The target was a single-stranded DNA-binding protein from Bradyrhizobium, which may be shown here as only one domain. Every structure and every judgement of binding below was computed by a structure prediction model, and none was measured in an assay.

Target sequence: MSIEAAFFGTLGRDAECKTSGAGKNYLRLNVRVGDGKDQQWITVAVFDDDALARADKMTKGARVYTEGRLSVSEWTGTDGAKRLGLSVMASHCRLAHIGRLKRDLDALAGRSF

The starting design was an 80-residue minibinder: GPSFMRELFDELERVFDRLGIDPADPRFVALRVGGILHLPFLDPRRGVRKTFPLPVDASRRERRRLVRRIERFLDRNYRQ

Co-folded model of the target and the binder:
């Protein structure tokens, strides 16, 4: 079964350039969707060459549009506990625009993501 | 395929920009399972979900009408 998802989100850290087991380059993104107690972290893998070419602009706090195949992943915390997370294999990922007012408010607040 | 959701979210990005809403703050996720697009929206301030269903075969005109409905909803509920 395949579920396609599309969303805007915020990078929680700079994009990481990775190489798959098959030798293909991709970006790994940690994307926050929503804010406060409604937020959800989604791990995104992007194989799109256009996104790879813009990796240096995909930094912590950047807003991104993501679309792709949604799945569940398992990971192990530093305490040894196993946890489930959401993952997306992105068919498309790009920077998304925020308005001038919001950029100004973020700058005044000294916010960092 | 992806062009449908991409175009919808391009329109939504413009709406968010006009309203001064950070596109990443609302939990606004489109899910596609089979032939139906679901566009759930969680309003955490009111504890209420609102879903904007759109068939995958919706015309461009129907999509634009949905975007206008979403804009009015956001303007009422997400004003800056």
């Amino acid at each position: 079964m395949s579920i396609e998802a599309a969303f805007f989100g915020t990078l929680g850290r700079d994009a990481e350039c990775k190489t798959s087991g098959a030798g293909k380059n991709y970006l790994r993104l940690n994307v926050r969707v929503g804010d406060g107690k409604d937020q959800q972290w989604i791990t995104v893998a992007v194989f799109d060459d256009d996104a790879l070419a813009r990796a240096d602009k995909m930094t912590k706090g950047a807003r991104v549009y993501t679309e792709g195949r949604l799945s569940v992943s398992e990971w192990t915390g530093t305490d040894g506990a196993k946890r489930l997370g959401l993952s997306v294999m992105a068919s498309h990922c790009r920077l998304a625009h925020i308005g001038r007012l919001k950029r100004d408010l973020d700058a005044l607040a000294g916010r960092s993501f | 395929g992806p062009s449908f959701m991409r175009e919808l979210f391009d329109e939504l990005e413009r709406v968010f920009d006009r309203l001064g809403i950070d596109p990443a703050d609302p939990r606004f996720v489109a899910l596609r399972v089979g032939g139906i697009l679901h566009l759930p929206f969680l309003d955490p301030r009111r504890g209420v979900r609102k879903t904007f269903p759109l068939p995958v075969d919706a015309s461009r005109r129907e999509r634009r009408r949905l975007v206008r409905r979403i804009e009015r909803f956001l303007d009422r509920n997400y004003r800056q």

In its modelled pose, the binder laid helix 1, the loop after it and strand 1 across the target. On the helix, F9 rested against the target's A6, F7, F8 and Y65, and F16 against F8. Charged residues surrounded them: R6 formed a salt bridge with the target's E67, D10 and E13 with R94, and D17 a hydrogen bond with H97. In the loop, D22 formed a salt bridge with R63, V29 met F7 and V33, and D25 sat near the like-charged D35. Strand 1 ran beside the target's edge, with backbone hydrogen bonds from A30 to A6 and from R32 to E4.

The first mutant combined E13D on helix 1 with F28Y and V29S in the loop before strand 1. Modelled in complex with the target, it was seemingly a much weaker binder, and the incumbent stayed. D13 kept the salt bridge with R94 and the hydrogen bond to the backbone of H97, but lost E13's contact with A96. Y28 now rested on F8, where F28 had only grazed A6 and F7. S29 gave up V29's contacts with F7 and V33, perhaps because a small polar side chain suits that greasy pair poorly. The three effects could not be separated.

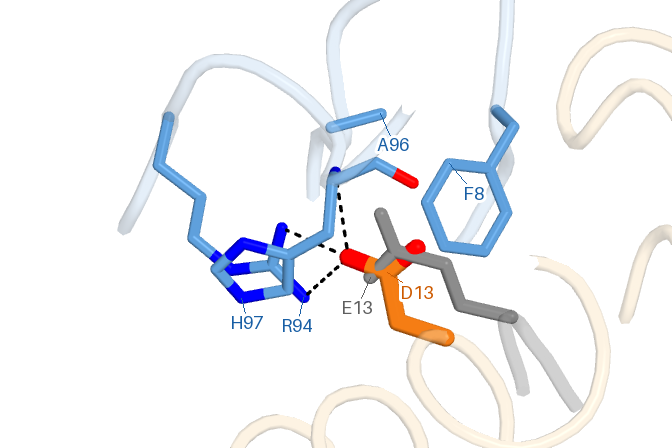
Close-up of E13D, with the old side chain in gray, the new one in orange and the target's F8, R94, A96 and H97 in blue. Each close-up shows one of several predicted models, with close polar atoms joined by dashes; some don't hold up in repeat predictions, and the text doesn't count them.

The next mutant carried A30G alone, on strand 1. Versus the incumbent, it was probably an equally good binder, and it was not carried forward. A30 had paired with the target's A6 through a backbone hydrogen bond, and G30 did the same. That contact does not depend on the side chain, which may be why so little changed. S3 also gained a hydrogen bond to E67.

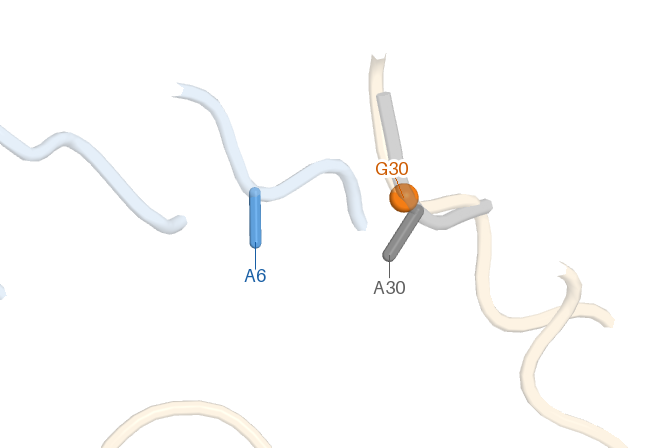
Close-up of A30G beside the target's A6.

Another mutant joined E13I and D17R on helix 1 with A24G in the following loop. In terms of binding, it was predicted to be a large step backward from the incumbent, which was kept. I13 still touched F8 and now I98, but it lost the salt bridge with R94, as an uncharged side chain must. R17 made a hydrogen bond to the backbone of H97 in place of D17's contacts with that residue. G24 lost A24's contact with G9 and its backbone pairing with the target's G34. D25 gained a salt bridge with R100, which evidently did not compensate.

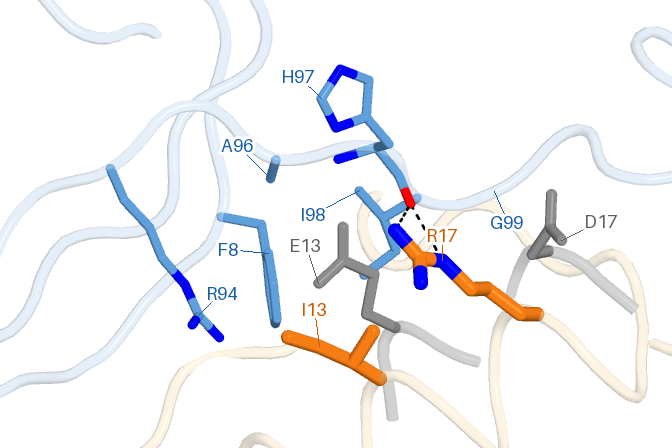
Close-up of E13I and D17R near the target's F8, R94, A96, H97, I98 and G99.

M5V, E13F and D17H, all on helix 1, were then combined. Modelled in complex with the target, this mutant was seemingly a far weaker binder, and the incumbent stayed. The model found no placement it could trust, so no new contacts could be read. Before the change, M5 had grazed E4, A6, Y65 and E67, E13 had held R94, and D17 had bonded to H97. Phenylalanine at 13 has no charge to offer R94, which may have contributed.

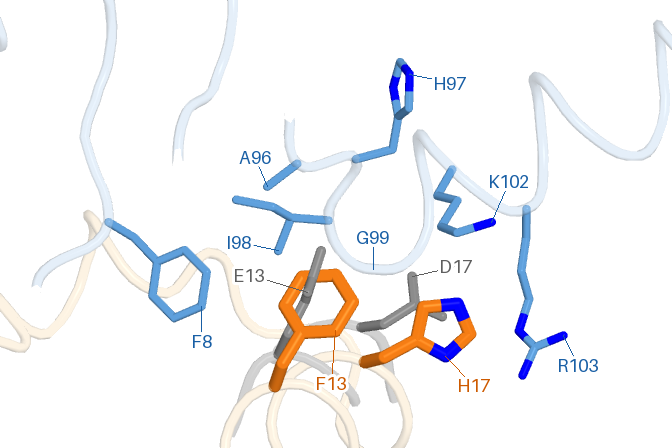
Close-up of E13F and D17H near the target's F8, A96, H97, I98, G99, K102 and R103.

The next mutant paired R6I on helix 1 with D22S and F28H in the loops. Versus the incumbent, it was probably much the weaker binder, and it was dropped. Again the model gave no dependable placement. The incumbent's R6 had bridged to E67 and rested on H92, while D22 had bridged to R63; F28 had only brushed A6 and F7. Neither isoleucine nor serine carries a charge, so both salt bridges were probably forfeited.

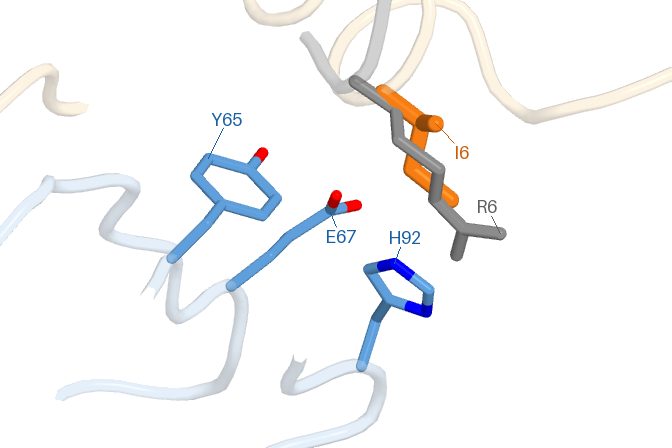
Close-up of R6I near the target's Y65, E67 and H92.

R6K was tested alone at the same helix position. In terms of binding, it was predicted to be an improvement over the incumbent, and it became the new one. K6 rested on Y65 and H92, whereas R6 had touched H92 and formed a salt bridge with E67. The lysine also sat near the like-charged R94, and D43 came close to the target's D38, another like-charged pair. These contacts do not explain the gain.

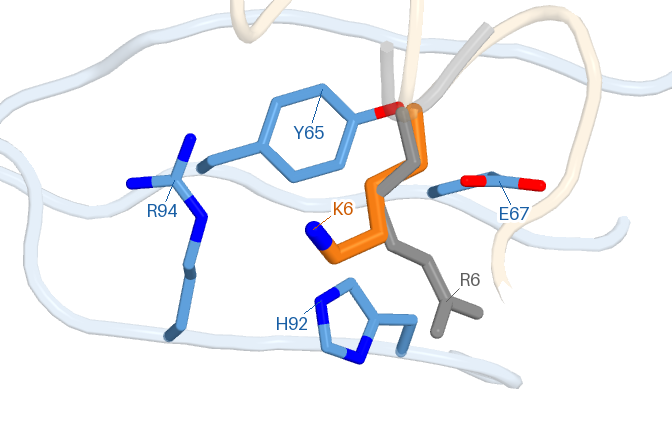
Close-up of R6K near the target's Y65, E67, H92 and R94.

M5R, one turn from the start of helix 1, was the only mutation in the following mutant. Modelled in complex with the target, it was seemingly a far weaker binder, so K6 was retained with M5. M5 had rested against the target's E4, A6 and E67; with arginine there, the model reached no reliable placement. Although E4 and E67 carry the opposite charge, replacing a greasy side chain beside A6 with a charged one may have cost more than it offered.

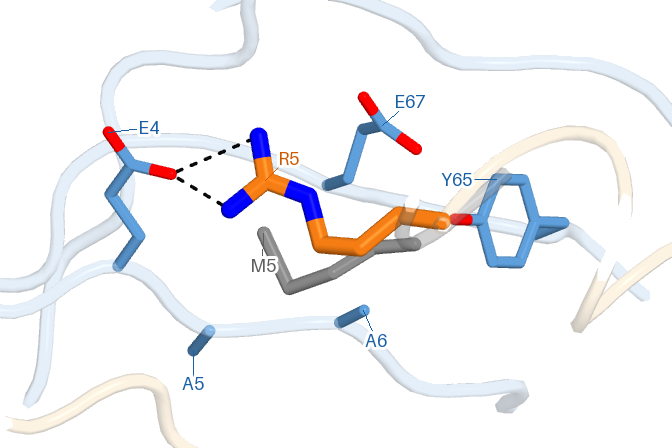
Close-up of M5R near the target's E4, A5, A6, Y65 and E67.

D17E was next tested alone, near the end of helix 1. Versus the incumbent, it was probably by far the weaker binder, and D17 was kept. D17 had rested on H97 and made a hydrogen bond with it; E17 only skimmed H97, I98 and G99. Elsewhere, V29 lost its contact with V33. The mutation kept the negative charge and only lengthened the side chain, and the contacts alone do not account for so large a predicted drop.

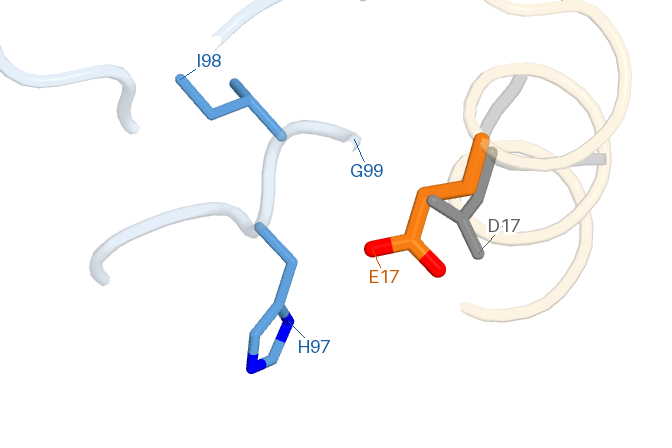
Close-up of D17E near the target's H97, I98 and G99.

A triple mutant followed, with F16L on helix 1, A30V on strand 1 and R45K in the loop after strand 2. In terms of binding, it was predicted to be a step backward from the incumbent, which was kept. L16 still met F8, and V30 kept the backbone hydrogen bond with A6 but not A30's side-chain contact. K45 lost R45's light touch on D35 to D38. P23 gained contacts with R63 and H97, but A24 lost G9 and the target's G34, and V29 lost F7. Those loop losses may explain part of the result.

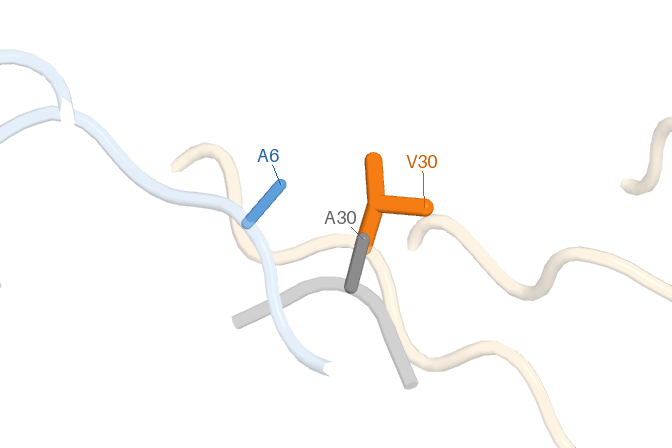
Close-up of A30V beside the target's A6.

Another mutant combined D17E on helix 1 with A30F and L31A on strand 1. Modelled in complex with the target, it was seemingly a much weaker binder, and the incumbent remained. No trustworthy placement emerged. Previously D17 had held H97, A30 had lain against A6 while pairing with its backbone, and L31 had covered I3 and A5. Phenylalanine is far larger than alanine and may not have fitted beside A6, though the shares of the three mutations are unknown.

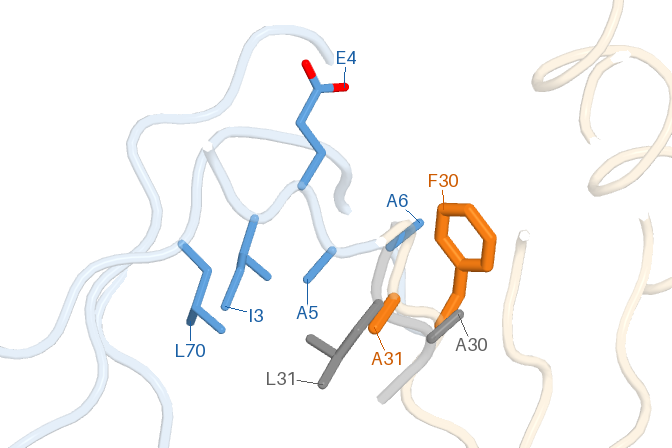
Close-up of A30F and L31A near the target's I3, E4, A5, A6 and L70.

D22E and V29K in the loop were then joined by R32Y on strand 1. Versus the incumbent, this mutant was probably far the weaker binder, and none of its mutations was kept. The model again failed to place it dependably. In the incumbent, D22 bridged to R63, V29 rested on F7 and V33, and R32 paired with and lay against E4. Lysine at 29 would bring a charge to a greasy patch, a plausible source of trouble.

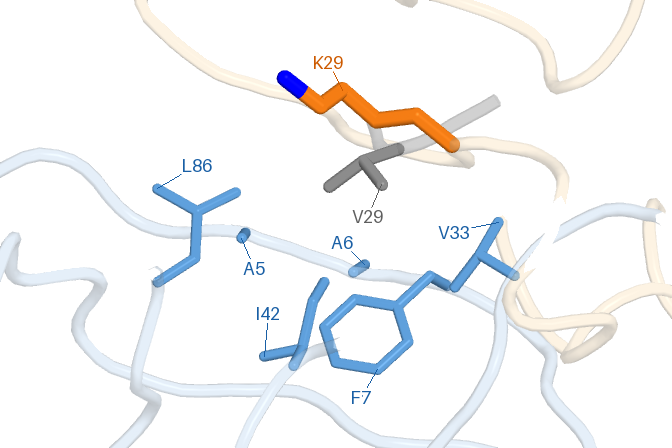
Close-up of V29K, laid onto the earlier design's pose, near the target's A5, A6, F7, V33, I42 and L86.

The next mutant carried S3T ahead of helix 1, A30L on strand 1 and G34E in the loop after it. In terms of binding, it was predicted to be a large step backward from the incumbent, which stayed. T3 lost S3's hydrogen bond to E67. L30 kept the backbone bond with A6 but lost the side-chain contact, perhaps because leucine is bulkier. The binder's E34 rested on the target's M1, and R32 gained a salt bridge with E4. Against that, R27 lost its contacts with D38, and V29 lost V33.

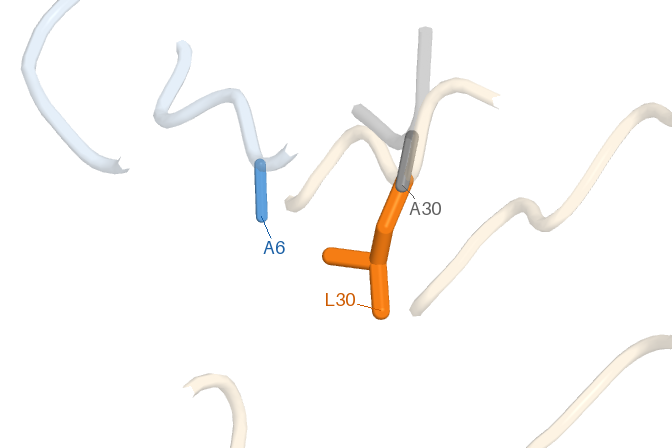
Close-up of A30L beside the target's A6.

K6R and D17E on helix 1 were combined with D25S in the following loop. Modelled in complex with the target, this mutant was seemingly a stronger binder, and all three mutations entered the new incumbent. R6 regained the salt bridge with E67 and still touched H92. E17 merely brushed G99, without D17's contacts with H97. S25 replaced a like-charged approach to D35 with hydrogen bonds to it, one of them between backbones. Relieving that repulsion may have helped, but D25S was not tested alone. D17E had looked harmful by itself, so its value seems to depend on its surroundings.

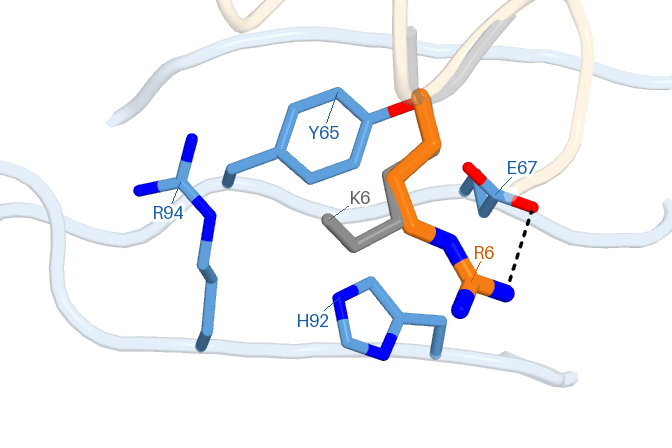
Close-up of K6R near the target's Y65, E67, H92 and R94.

On this new background, S3T, P26Q and A30G were tried together. Versus the incumbent, the mutant was probably the weaker binder, and it was set aside. T3 lost the hydrogen bond to E67, a possible contributor. Q26 grazed V33 and the target's G34 much as P26 had, and G30 kept its backbone bond with A6 but not the side-chain contact. R32 gained a salt bridge with E4, while F9 lost F7, V29 lost V33, and S25 kept only its backbone bond with D35.

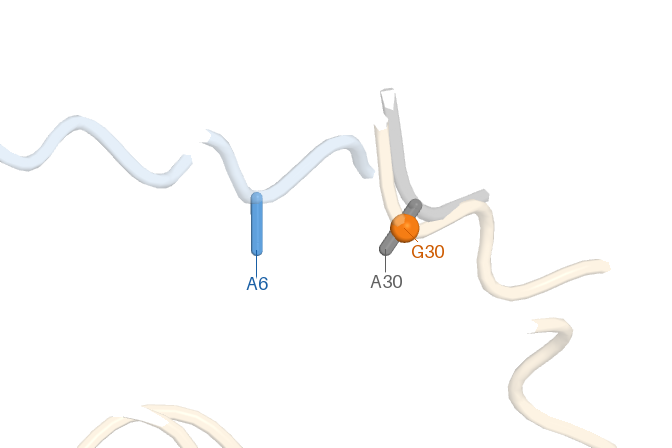
Close-up of A30G, in the S3T and P26Q background, beside the target's A6.

D22S and P26E in the first loop were paired with P44F after strand 2. In terms of binding, this mutant was predicted to be a large step backward from the incumbent, which was kept. S22 could not replace D22's salt bridge with R63, having no charge. E26 made its own salt bridges with the target's R32 and R63, plus contacts with G9, T10 and G34, and F44 rested on D38 and bonded to it through its backbone. Yet P23 lost F8, and A24 lost both G9 and G34. The contacts do not show why so many gains failed to compensate.

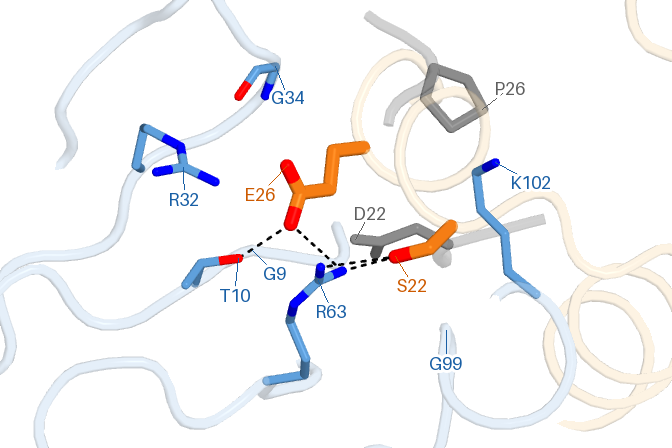
Close-up of P26E and D22S, with the old binder laid onto the new pose, near the target's G9, T10, R32, G34, R63, G99 and K102.

The following mutant held D22E and R27K in the loop and L31W on strand 1. Modelled in complex with the target, it was seemingly a much weaker binder, and the incumbent stayed. E22 kept the salt bridge with R63, and K27 kept R27's contacts with D38, including the hydrogen bond to its backbone. W31, however, only skimmed I3, E4 and A5, where L31 had rested firmly on I3 and A5; its size may have been a poor fit. M5 and A30 also lost A6, and R46 lost its salt bridge with D35.

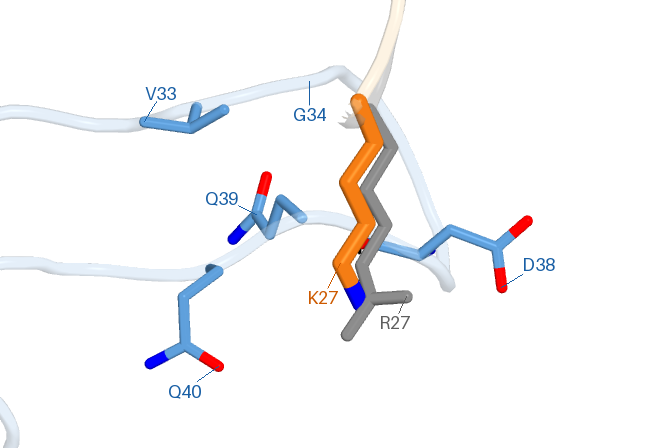
Close-up of R27K near the target's V33, G34, D38, Q39 and Q40.

M5R and E13L on helix 1 were combined with L31F on strand 1. Versus the incumbent, this mutant was probably the weaker binder, and it was not adopted. R5 did form salt bridges with E4 and E67, but gave up M5's contact with A6. L13 stayed on F8 and A96 but, being uncharged, lost the salt bridge with R94, a likely cost; the hydrogen bond to H97's backbone went too. F31 only grazed I3, E4 and A5. S3 also lost E67, and V33 lost the target's I3.

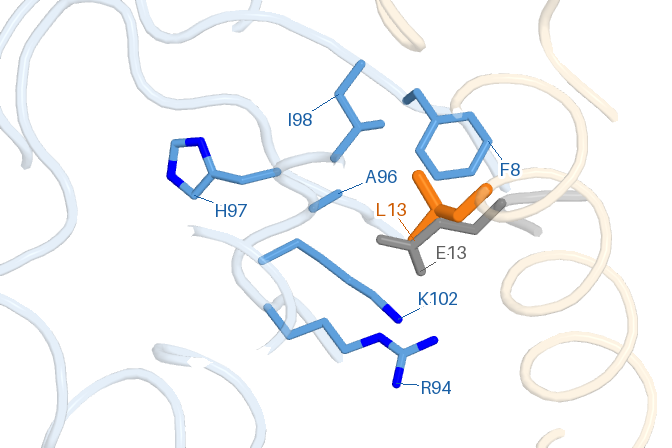
Close-up of E13L near the target's F8, R94, A96, H97, I98 and K102.

P26Q was then tested by itself, in the loop before strand 1. In terms of binding, it was predicted to be a step backward from the incumbent, and P26 was kept. Q26 gained a backbone hydrogen bond with the target's G34, where P26 had only brushed V33 and G34, and R27 gained a salt bridge with D38. In exchange, F9 lost F7, S25 lost one of its hydrogen bonds to D35, and R46 lost its salt bridge with D35. The contacts cut both ways and do not settle the cause.

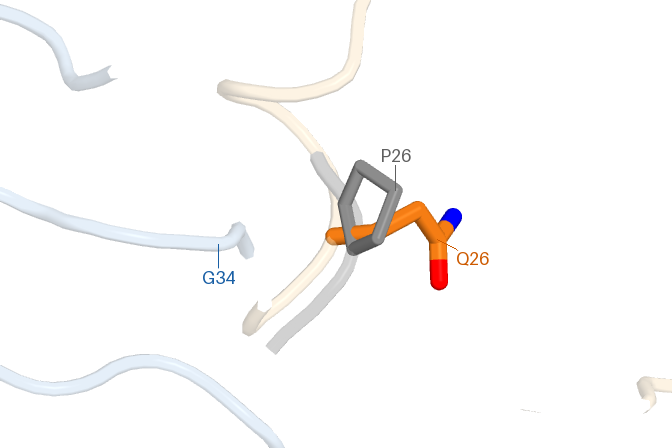
Close-up of P26Q beside the target's G34.

The best design overall was therefore the incumbent formed by K6R, D17E and D25S, predicted to be a far stronger binder than the starting design. Because R6 had returned, it differed from the start only by D17E and D25S: GPSFMRELFDELERVFERLGIDPASPRFVALRVGGILHLPFLDPRRGVRKTFPLPVDASRRERRRLVRRIERFLDRNYRQ

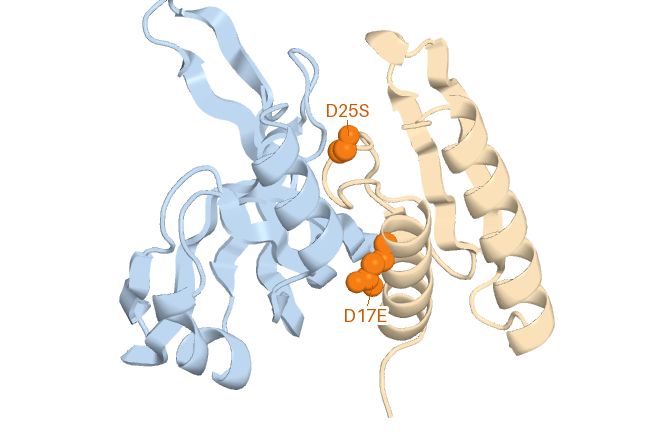
The whole final complex, with the target in pale blue, the binder in pale orange and the side chains that differ from the start as orange spheres.

For this target, the predictions favor a binder with a greasy core ringed by matched charges. F9 and F16 cover the target's F7 and F8, with V29 reaching F7 and V33 and L31 reaching I3 and A5. Polar or charged replacements at 29, and smaller or aromatic ones at 31, all came in weaker mutants, though always alongside other mutations. M5 is best left greasy: arginine there was predicted to be much worse alone, and worse in combination even when it formed salt bridges.

Around that core, the predictions favor an acid at 13 facing R94, with glutamate the safest choice, since the aspartate mutant also fell short. An acid at 22 suits R63, but exchanging aspartate for glutamate brought no demonstrated benefit. Position 6 favors a long, positively charged side chain near E67 and H92. Lysine was predicted to be better than arginine at first, yet arginine belongs to the best design, so the choice between them remains open.

At 30, a small residue is favored beside A6: glycine alone matched alanine, while valine, leucine and phenylalanine appeared only in weaker combinations. Proline is favored at 26, where glutamine alone was predicted to be worse. Near D35, a small polar residue such as S25 looks preferable to an acid, although that was never isolated. Position 17 calls for the most caution: glutamate was much worse alone but part of the best design, so it should be judged together with its neighbors. Finally, new salt bridges are not enough if they disturb the greasy contacts or the backbone pairing along A6 and G34 of the target.